The nanobody in this study covered a largely helical, acid-rich surface of ribosomal RNA large subunit methyltransferase E from a Gammaproteobacteria bacterium, along with the nearby C-terminal tail. All structures and binding outcomes were computed, and none rests on an affinity measurement.

Target sequence: MKLPNSQKSNYKDGDSYTRKSREEGYRSRASFKLKEINSKESLLNKGMSVLDLGSFPGGWTQVSKECVGNRGKVVGVDIKEIVKINECLFIHKSIDKLTKEDFNKFEPILPFDLVLSDMAPNISGIRERDNAQMIYLIDKTLFAIDAFLKVGGSAVIKVFQGESLDYTREALIDRFKKIKVFKPKSSRSNSRETYIIGKKLVKENE

Starting nanobody sequence: DVQLVESGGGLVQPGGSLRLSCAASESKFRVYTMAWYRQGPGEQRELVAVIGGSGITNYADSVKGRFTISRDNAKNMVYLLMSNLRPEDTAVYYCNRLRWSPWGQGTQVTVSS

Structure prediction before any mutation:
């Protein structure tokens, strides 16, 4: 008989975070990924303004709001409608169609201290297609970084090991003073997902 | 250093079309969000259109439906196809990375009968 236990243990690790998210009132197990990143890198602090890209269903939005507190601001952006989170703002729009005017409905929120993206495509299983779709989403995030992130601000971007990681590293090396790659323990062990963290957006010549 | 050379401007009648080109000497071209800007007489430079490395686009409301931005990553080129031109489109047009300060010479577009 083959050894199925190794596959089962991997599934149990991922399922335990799903159960924990429900028990703690988070909308998604992805909440624990952001908590883990923040515990290591201290990216979310009281009073900060945060842009959460692809925010549905709101797990990263919840964690961000908890960390930044009442004086902080969290804006989620998604094409999907999100059930309200108290004192968080949502823009129902594709990221690549955002303008500065979309944020003028709120008090002066631009520029943001932190840009977050936990976006991924629906996985087709065809590696080239999945990588191309991931790079497409990463380009939306790069647009938001270039348009809305403050000088000295940070970004956290989901990537897949391989082509999309290499693409994103190349894109961020000239944008940020420091780049880190981080794989959360709360990620499923058979997942290629990892995160790139860009710290301190550099000042470009004006 | 990034070197950007705009071309393709000229004099055109209202309702006419032009295609602007931008050659970039940048080995990392494919990872940059590229943009066309314009500056009319006595005006501030304004963003006209943007294009990401994978081809995502965004347009200023004043040009949406009339202008099309595109890129060729193999040739390090950005293009702006301008259709149904109006006198208010008269400006010097610049190609650049989004949020990058150094500017090229630009290319003049004049829409006049």
């Amino acid at each position: 008989m083959k050894l199925p236990n190794s596959q089962k243990s991997n599934y149990k690790d991922g399922d335990s975070y799903t159960r924990k998210s429900r028990e703690e009132g988070y909308r998604s197990r992805a909440s624990f990924k952001l908590k883990e990143i923040n515990s290591k890198e201290s990216l979310l602090n009281k009073g900060m303004s945060v842009l959460d890209l692809g925010s549905f269903p709101g797990g990263w939005t919840q964690v961000s709001k908890e960390c930044v507190g009442n004086r902080g601001k969290v804006v989620g952006v998604d094409i999907k409608e999100i059930v309200k989170i108290n004192e968080c703002l949502f823009i129902h729009k594709s990221i690549d169609k955002l303008t500065k005017e979309d944020f003028n409905k709120f008090e002066p929120i631009l520029p943001f201290d932190l840009v977050l993206s936990d976006m991924a495509p629906n996985i087709s299983g065809i590696r080239e297609r999945d990588n191309a779709q991931m790079i497409y989403l990463i380009d939306k995030t790069l647009f938001a970084i270039d348009a809305f992130l403050k000088v000295g601000g940070s970004a956290v971007i989901k990537v897949f090991q391989g082509e999309s990681l290499d693409y994103t590293r190349e894109a961020l090396i000239d944008r940020f003073k420091k780049i880190k790659v981080f794989k959360p323990k709360s990620s499923r062990s058979n997942s290629r997902e990892t995160y790139i963290i860009g710290k301190k957006l550099v000042k470009e010549n004006e | 250093d990034v070197q950007l050379v705009e071309s393709g401007g000229g004099l055109v009648q209202p309702g006419g079309s032009l295609r602007l080109s931008c050659a970039a000497s940048e080995s990392k071209f494919r990872v940059y969000t590229m943009a066309w800007y314009r500056q009319g007489p006595g005006e501030q430079r304004e963003l006209v259109a943007v294009i990401g490395g994978s081809g995502i686009t965004n347009y200023a409301d004043s040009v949406k439906g009339r202008f099309t931005i595109s890129r060729d990553n193999a040739k390090n080129m950005v293009y702006l196809l301008m259709s149904n031109l109006r006198p208010e489109d008269t400006a010097v047009y610049y190609c650049n990375r989004l949020r990058w300060s150094p500017w090229g010479q630009g290319t003049q577009v004049t829409v006049s009968s």

Residues are numbered sequentially along each chain, not by an antibody scheme. Initially, CDR1 lay against the target helix bearing Tyr167, Glu170 and Asp174. CDR2 covered target Tyr136, Asp139 and Phe143, while CDR3 reached Asp146 and the tail. Each variant was made from, and compared with, the best design so far.

## Variant 1: G55N and R99Y

Binder Gly55 in CDR2 only grazed target Asp139, whereas Arg99 in CDR3 packed against Asp146 and hydrogen-bonded to its backbone. The variant was expected to be a comparable binder and was not kept. Asn55 found no steady partner, and Tyr99 instead contacted target Lys100 and Ala147. These contacts may have offset losses that included the salt bridge from binder Arg97 to target Glu204.

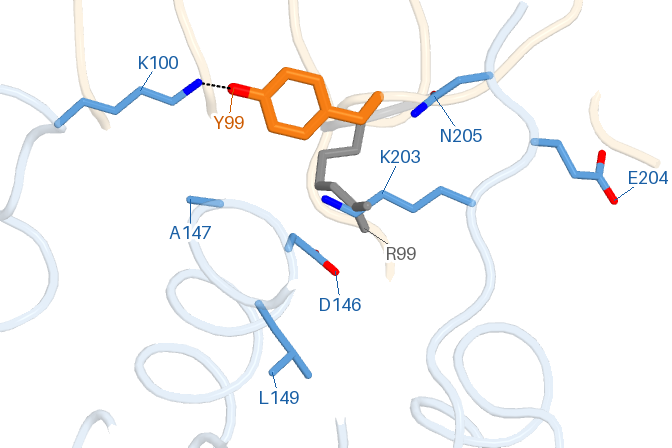
R99Y near target Lys100, Asp146 and Ala147, with the old side chain gray, the new one orange and target residues blue. Dashes in these pictures mark polar contacts in a single prediction; a bond that most other predictions lack is treated as absent in the text.

## Variant 2: V31I and W100L

In CDR1, Val31 packed against target Tyr167, Glu170 and Ala171; in CDR3, Trp100 lay on target Glu204 and made a backbone hydrogen bond to it. Predicted binding was essentially unchanged, and neither substitution was retained. Ile31 kept most of valine's contacts, while Leu100 merely brushed target Asn205, suggesting that the tryptophan was dispensable.

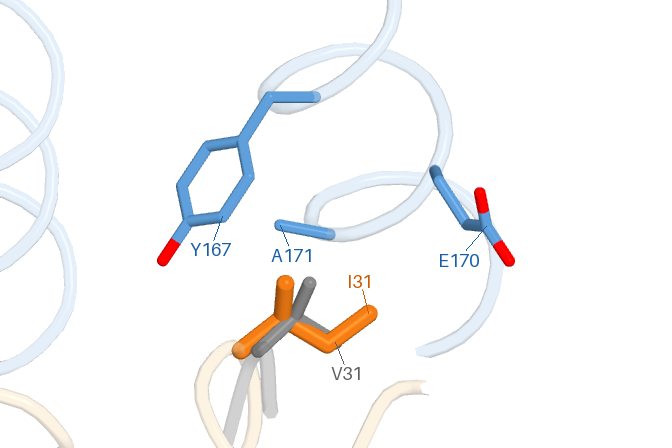
V31I beside target Tyr167, Glu170 and Ala171.

## Variant 3: Y32L and W100R

These substitutions replaced CDR1 Tyr32, hydrogen-bonded to target Asp174, and Trp100, which rested on the tail. Expected to be neither a stronger nor a weaker binder, the variant was set aside. Leu32 scarcely reached Asp174, but Arg100 formed a salt bridge with it, possibly compensating.

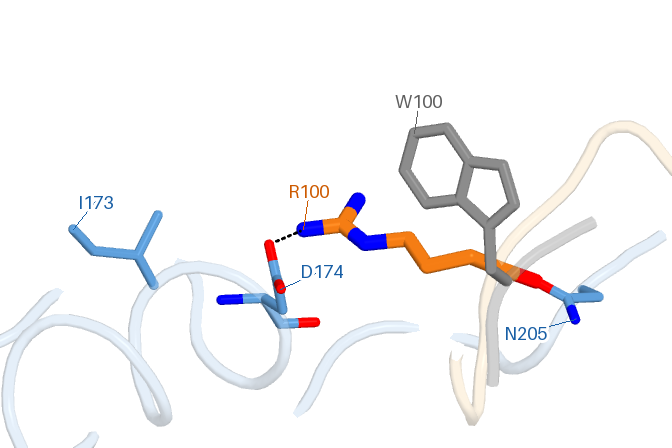
W100R with target Ile173, Asp174 and Asn205.

## Variant 4: G53L and S54D

CDR2 residues Gly53 and Ser54 both made backbone hydrogen bonds to target Asp139. The serine also bonded to it through its side chain and packed on Tyr136. A much weaker binder was expected, and the pair was rejected. No reliable pose emerged, so any explanation is tentative: leucine added bulk at a close backbone approach, and aspartate may have repelled Asp139.

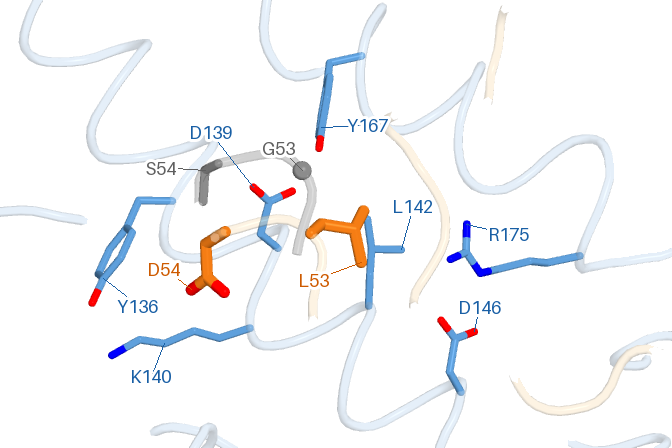
G53L and S54D with target Tyr136, Asp139, Leu142 and Tyr167.

## Variant 5: G53E

Gly53, the backbone partner of target Asp139, was changed alone. This variant was expected to be a far weaker binder and was discarded. Glu53 placed a negative charge near Asp139, and binder Leu98 lost its packing on target Phe143. Repulsion and the loss of glycine's compact, flexible backbone probably both contributed.

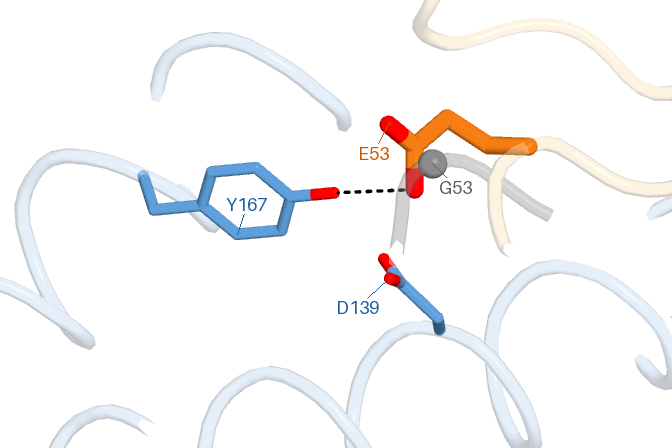
G53E near target Asp139 and Tyr167.

## Variant 6: N58E and S101T

Asn58 in CDR2 hydrogen-bonded to the backbone of target Asp96 and Leu98, and Ser101 in CDR3 packed on target Asn205. The substitutions gave an expected weaker binder and were dropped. Glu58 held no stable contact, Thr101 only skimmed target Glu206, and the hydrogen bonds from binder Thr33 and Arg99 to target Asp146 disappeared. A carboxylate was probably a poor partner for backbone carbonyls, although its effect was not isolated.

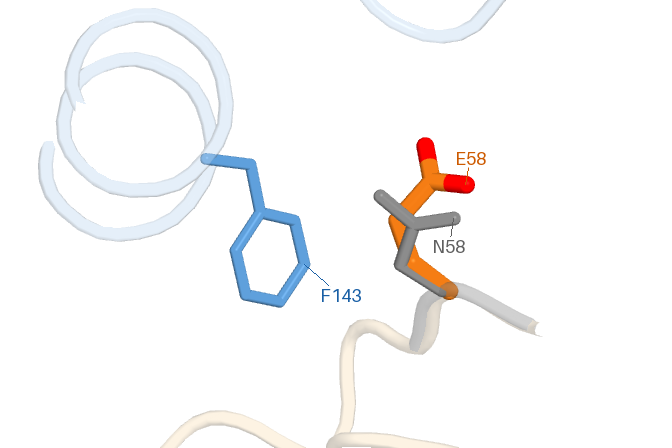
N58E near target Phe143.

## Variant 7: W100F and S101G

Binder Trp100 and Ser101 contacted the target's tail at Glu204 and Asn205, respectively. The variant was expected to be about as strong a binder as its parent, which remained in place. Both new residues only grazed Asn205, again implying that these side chains contributed little.

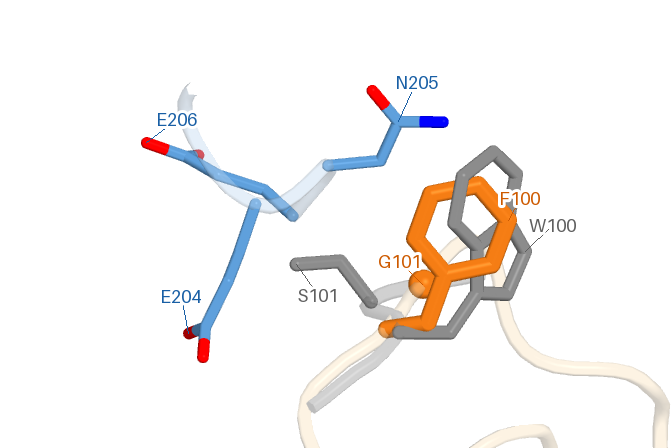
W100F and S101G beside target Glu204, Asn205 and Glu206.

## Variant 8: G52R and G53N

In CDR2, Gly52 hardly touched target Asp139, while Gly53 bonded to it through the backbone. No appreciable change in binding was expected, and the pair was not adopted. The nanobody took a different pose, with Arg52 forming salt bridges to target Asp146 and Glu204, and Asn53 hydrogen-bonding to Tyr167 and Arg175. This rearrangement may explain why replacing Gly53 was tolerated here.

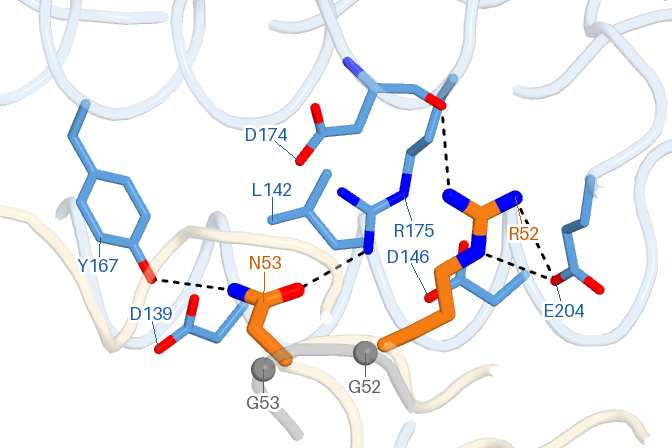
G52R and G53N among target Asp139, Asp146, Tyr167, Arg175 and Glu204.

## Variant 9: V50I

Val50 in CDR2 packed on the ring of target Phe143. Isoleucine gave an expected binder of similar strength and was not kept. It packed on the same ring, so a little extra hydrocarbon apparently offered no net benefit.

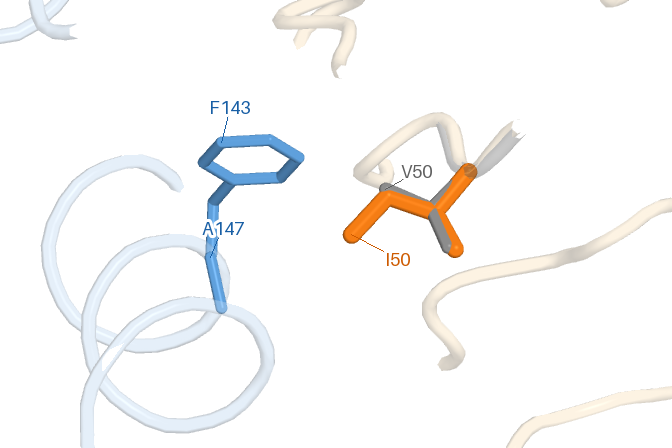
V50I beside target Phe143 and Ala147.

## Variant 10: Y32T

Binder Tyr32, hydrogen-bonded to target Asp174, was replaced alone. The result was expected to be a much weaker binder and was rejected. Thr32 had no lasting target contact. Because leucine had also lost the hydrogen bond in variant 3, either Arg100 had compensated there or the short, beta-branched threonine supported CDR1 less well.

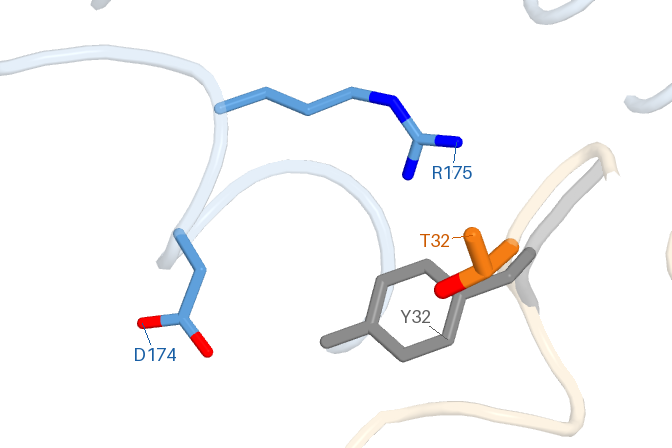
Y32T near target Asp174 and Arg175.

## Variant 11: G53L and R99Q

Binder Gly53 bonded to target Asp139, and Arg99 to the backbone of Asp146. With both replaced, a markedly weaker binder was expected, so neither change was retained. Leu53 packed on target Leu142 in place of the Asp139 bond, while Gln99 bonded to the backbone of Asp146 and Ala147. Given variants 4 and 5, losing the glycine was the likelier cause.

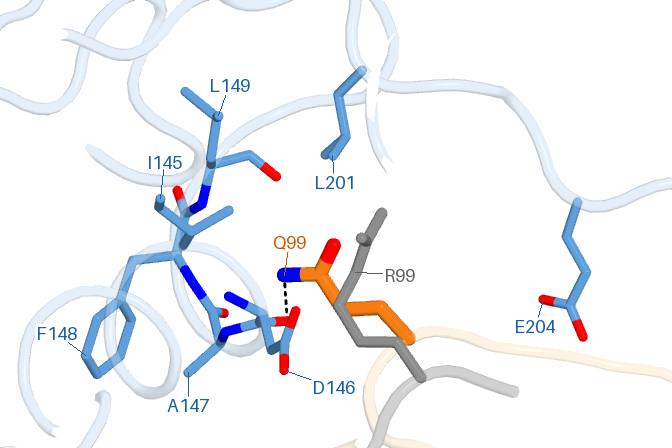
R99Q near target Asp146, Ala147 and Leu149.

## Variant 12: V31M

Binder Val31 sat against target Tyr167, Glu170 and Ala171, with a backbone hydrogen bond to Arg175. The variant was expected to be a stronger binder and became the best design so far. Met31 preserved these contacts, and binder Thr33 gained packing on target Phe143 and Asp146, although the CDR2 backbone bonds to Asp139 were lost. Flexible, unbranched methionine may have fitted the helix better than valine or isoleucine, but the contacts alone did not establish this.

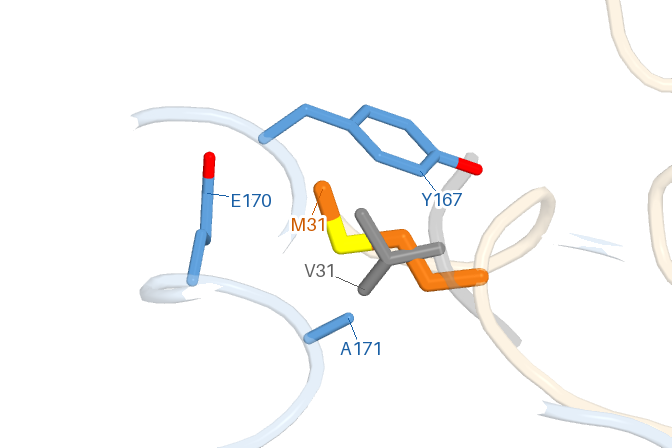
V31M against target Tyr167, Glu170 and Ala171.

## Variant 13: R30S and N58E

In the Met31 design, CDR1 Arg30 formed a salt bridge with target Asp139 and a hydrogen bond with Tyr167. Binder Asn58 contacted target Leu98 and Thr99. Expected to be a weaker binder, this variant was discarded. Ser30 scarcely reached either of arginine's partners, and Glu58 packed on target Thr99 and Lys100 but lay near Glu101. Both substitutions made the binder more negative, which probably suited this acidic surface poorly.

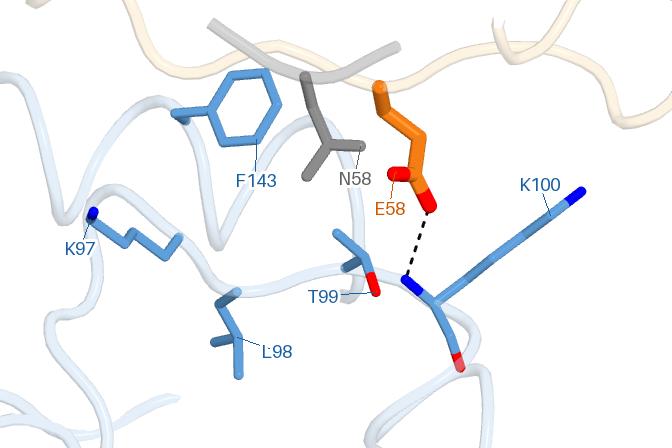
N58E with target Leu98, Thr99, Lys100 and Phe143.

## Variant 14: V50K

Binder Val50, still packed on target Phe143, was changed to lysine. A stronger binder was expected, and Lys50 was carried forward with Met31. The lysine kept the packing and added a salt bridge to target Asp146, which isoleucine could not provide and which plausibly explained the gain. The pose also shifted: binder Arg30 paired with target Glu163, Gly53 made backbone bonds to Asp139 and Tyr167, and Met31 lost contact with Ala171 and Arg175.

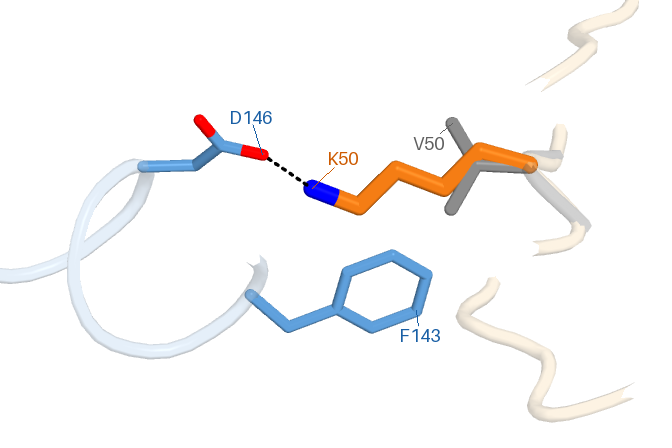
V50K beside target Phe143 and Asp146.

## Variant 15: N58Y and R97M

In the shifted pose, binder Asn58 packed on target Phe143, and CDR3 Arg97 formed a salt bridge with target Asp174. The variant was expected to be a weaker binder and was not pursued. Tyr58 stayed on Phe143, but Met97 only brushed target Asn205, and the bridge from binder Arg30 to target Glu163 was lost. Removing the charge at position 97 was a plausible cause, though the tyrosine may also have contributed.

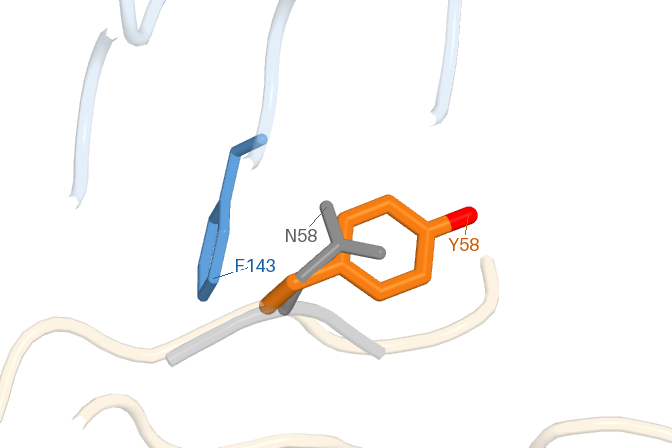
N58Y beside target Phe143.

## Variant 16: Y32L and N58L

By this stage, binder Tyr32 only grazed target Glu170, while Asn58 rested on Phe143. Together the leucines gave an expected stronger binder, and both were kept. Leu32 remained peripheral, Leu58 packed on Phe143, and binder Arg99 gained packing on target Lys203. Leucine probably suited the aromatic ring better than asparagine, and Tyr32 no longer had a hydrogen bond to lose, but their contributions were not separated.

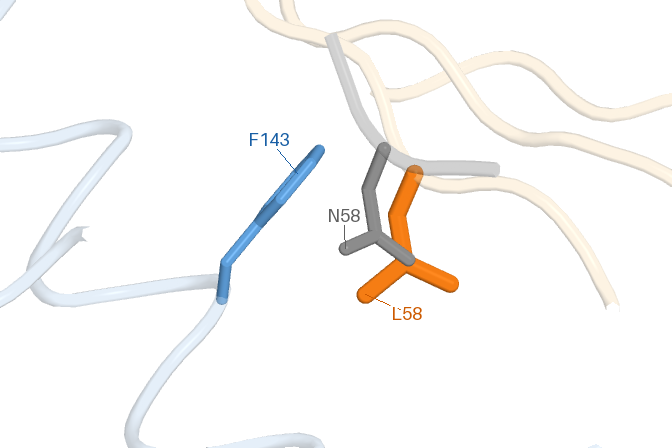
N58L beside target Phe143.

## The best design and what the predictions favored

The best design overall combined V31M, Y32L, V50K and N58L. It had a confidently modelled interface and was expected to be a much stronger binder than the starting nanobody.

Final nanobody sequence: DVQLVESGGGLVQPGGSLRLSCAASESKFRMLTMAWYRQGPGEQRELVAKIGGSGITLYADSVKGRFTISRDNAKNMVYLLMSNLRPEDTAVYYCNRLRWSPWGQGTQVTVSS

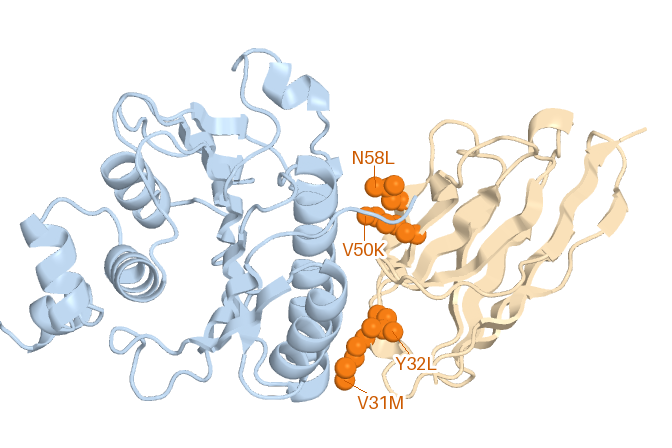
The final complex, with the target pale blue, the binder pale orange and side chains differing from the start shown as orange spheres.

The predictions favored nonpolar packing on target Phe143 and Tyr167, with positive charges facing the surrounding acids. Binder Thr33, Lys50, Ile56 and Leu58 covered Phe143, and Met31 lay against Tyr167. Position 50 did best with a long, basic side chain that also reached target Asp146. Binder Lys28, Arg30 and Arg97 paired with target Glu170, Glu163 and Asp174, respectively, and Arg99 with Asp146 and Glu204. Small residues, Gly53 and Ser54, let CDR2 hydrogen-bond closely to target Asp139.

Binder positions 100 and 101 appeared more permissive. The predictions argued against leucine or glutamate at position 53 and threonine at 32. Less directly, since these changes came in pairs, they disfavored acids at 54 or 58 and removal of the arginines at 30 or 97.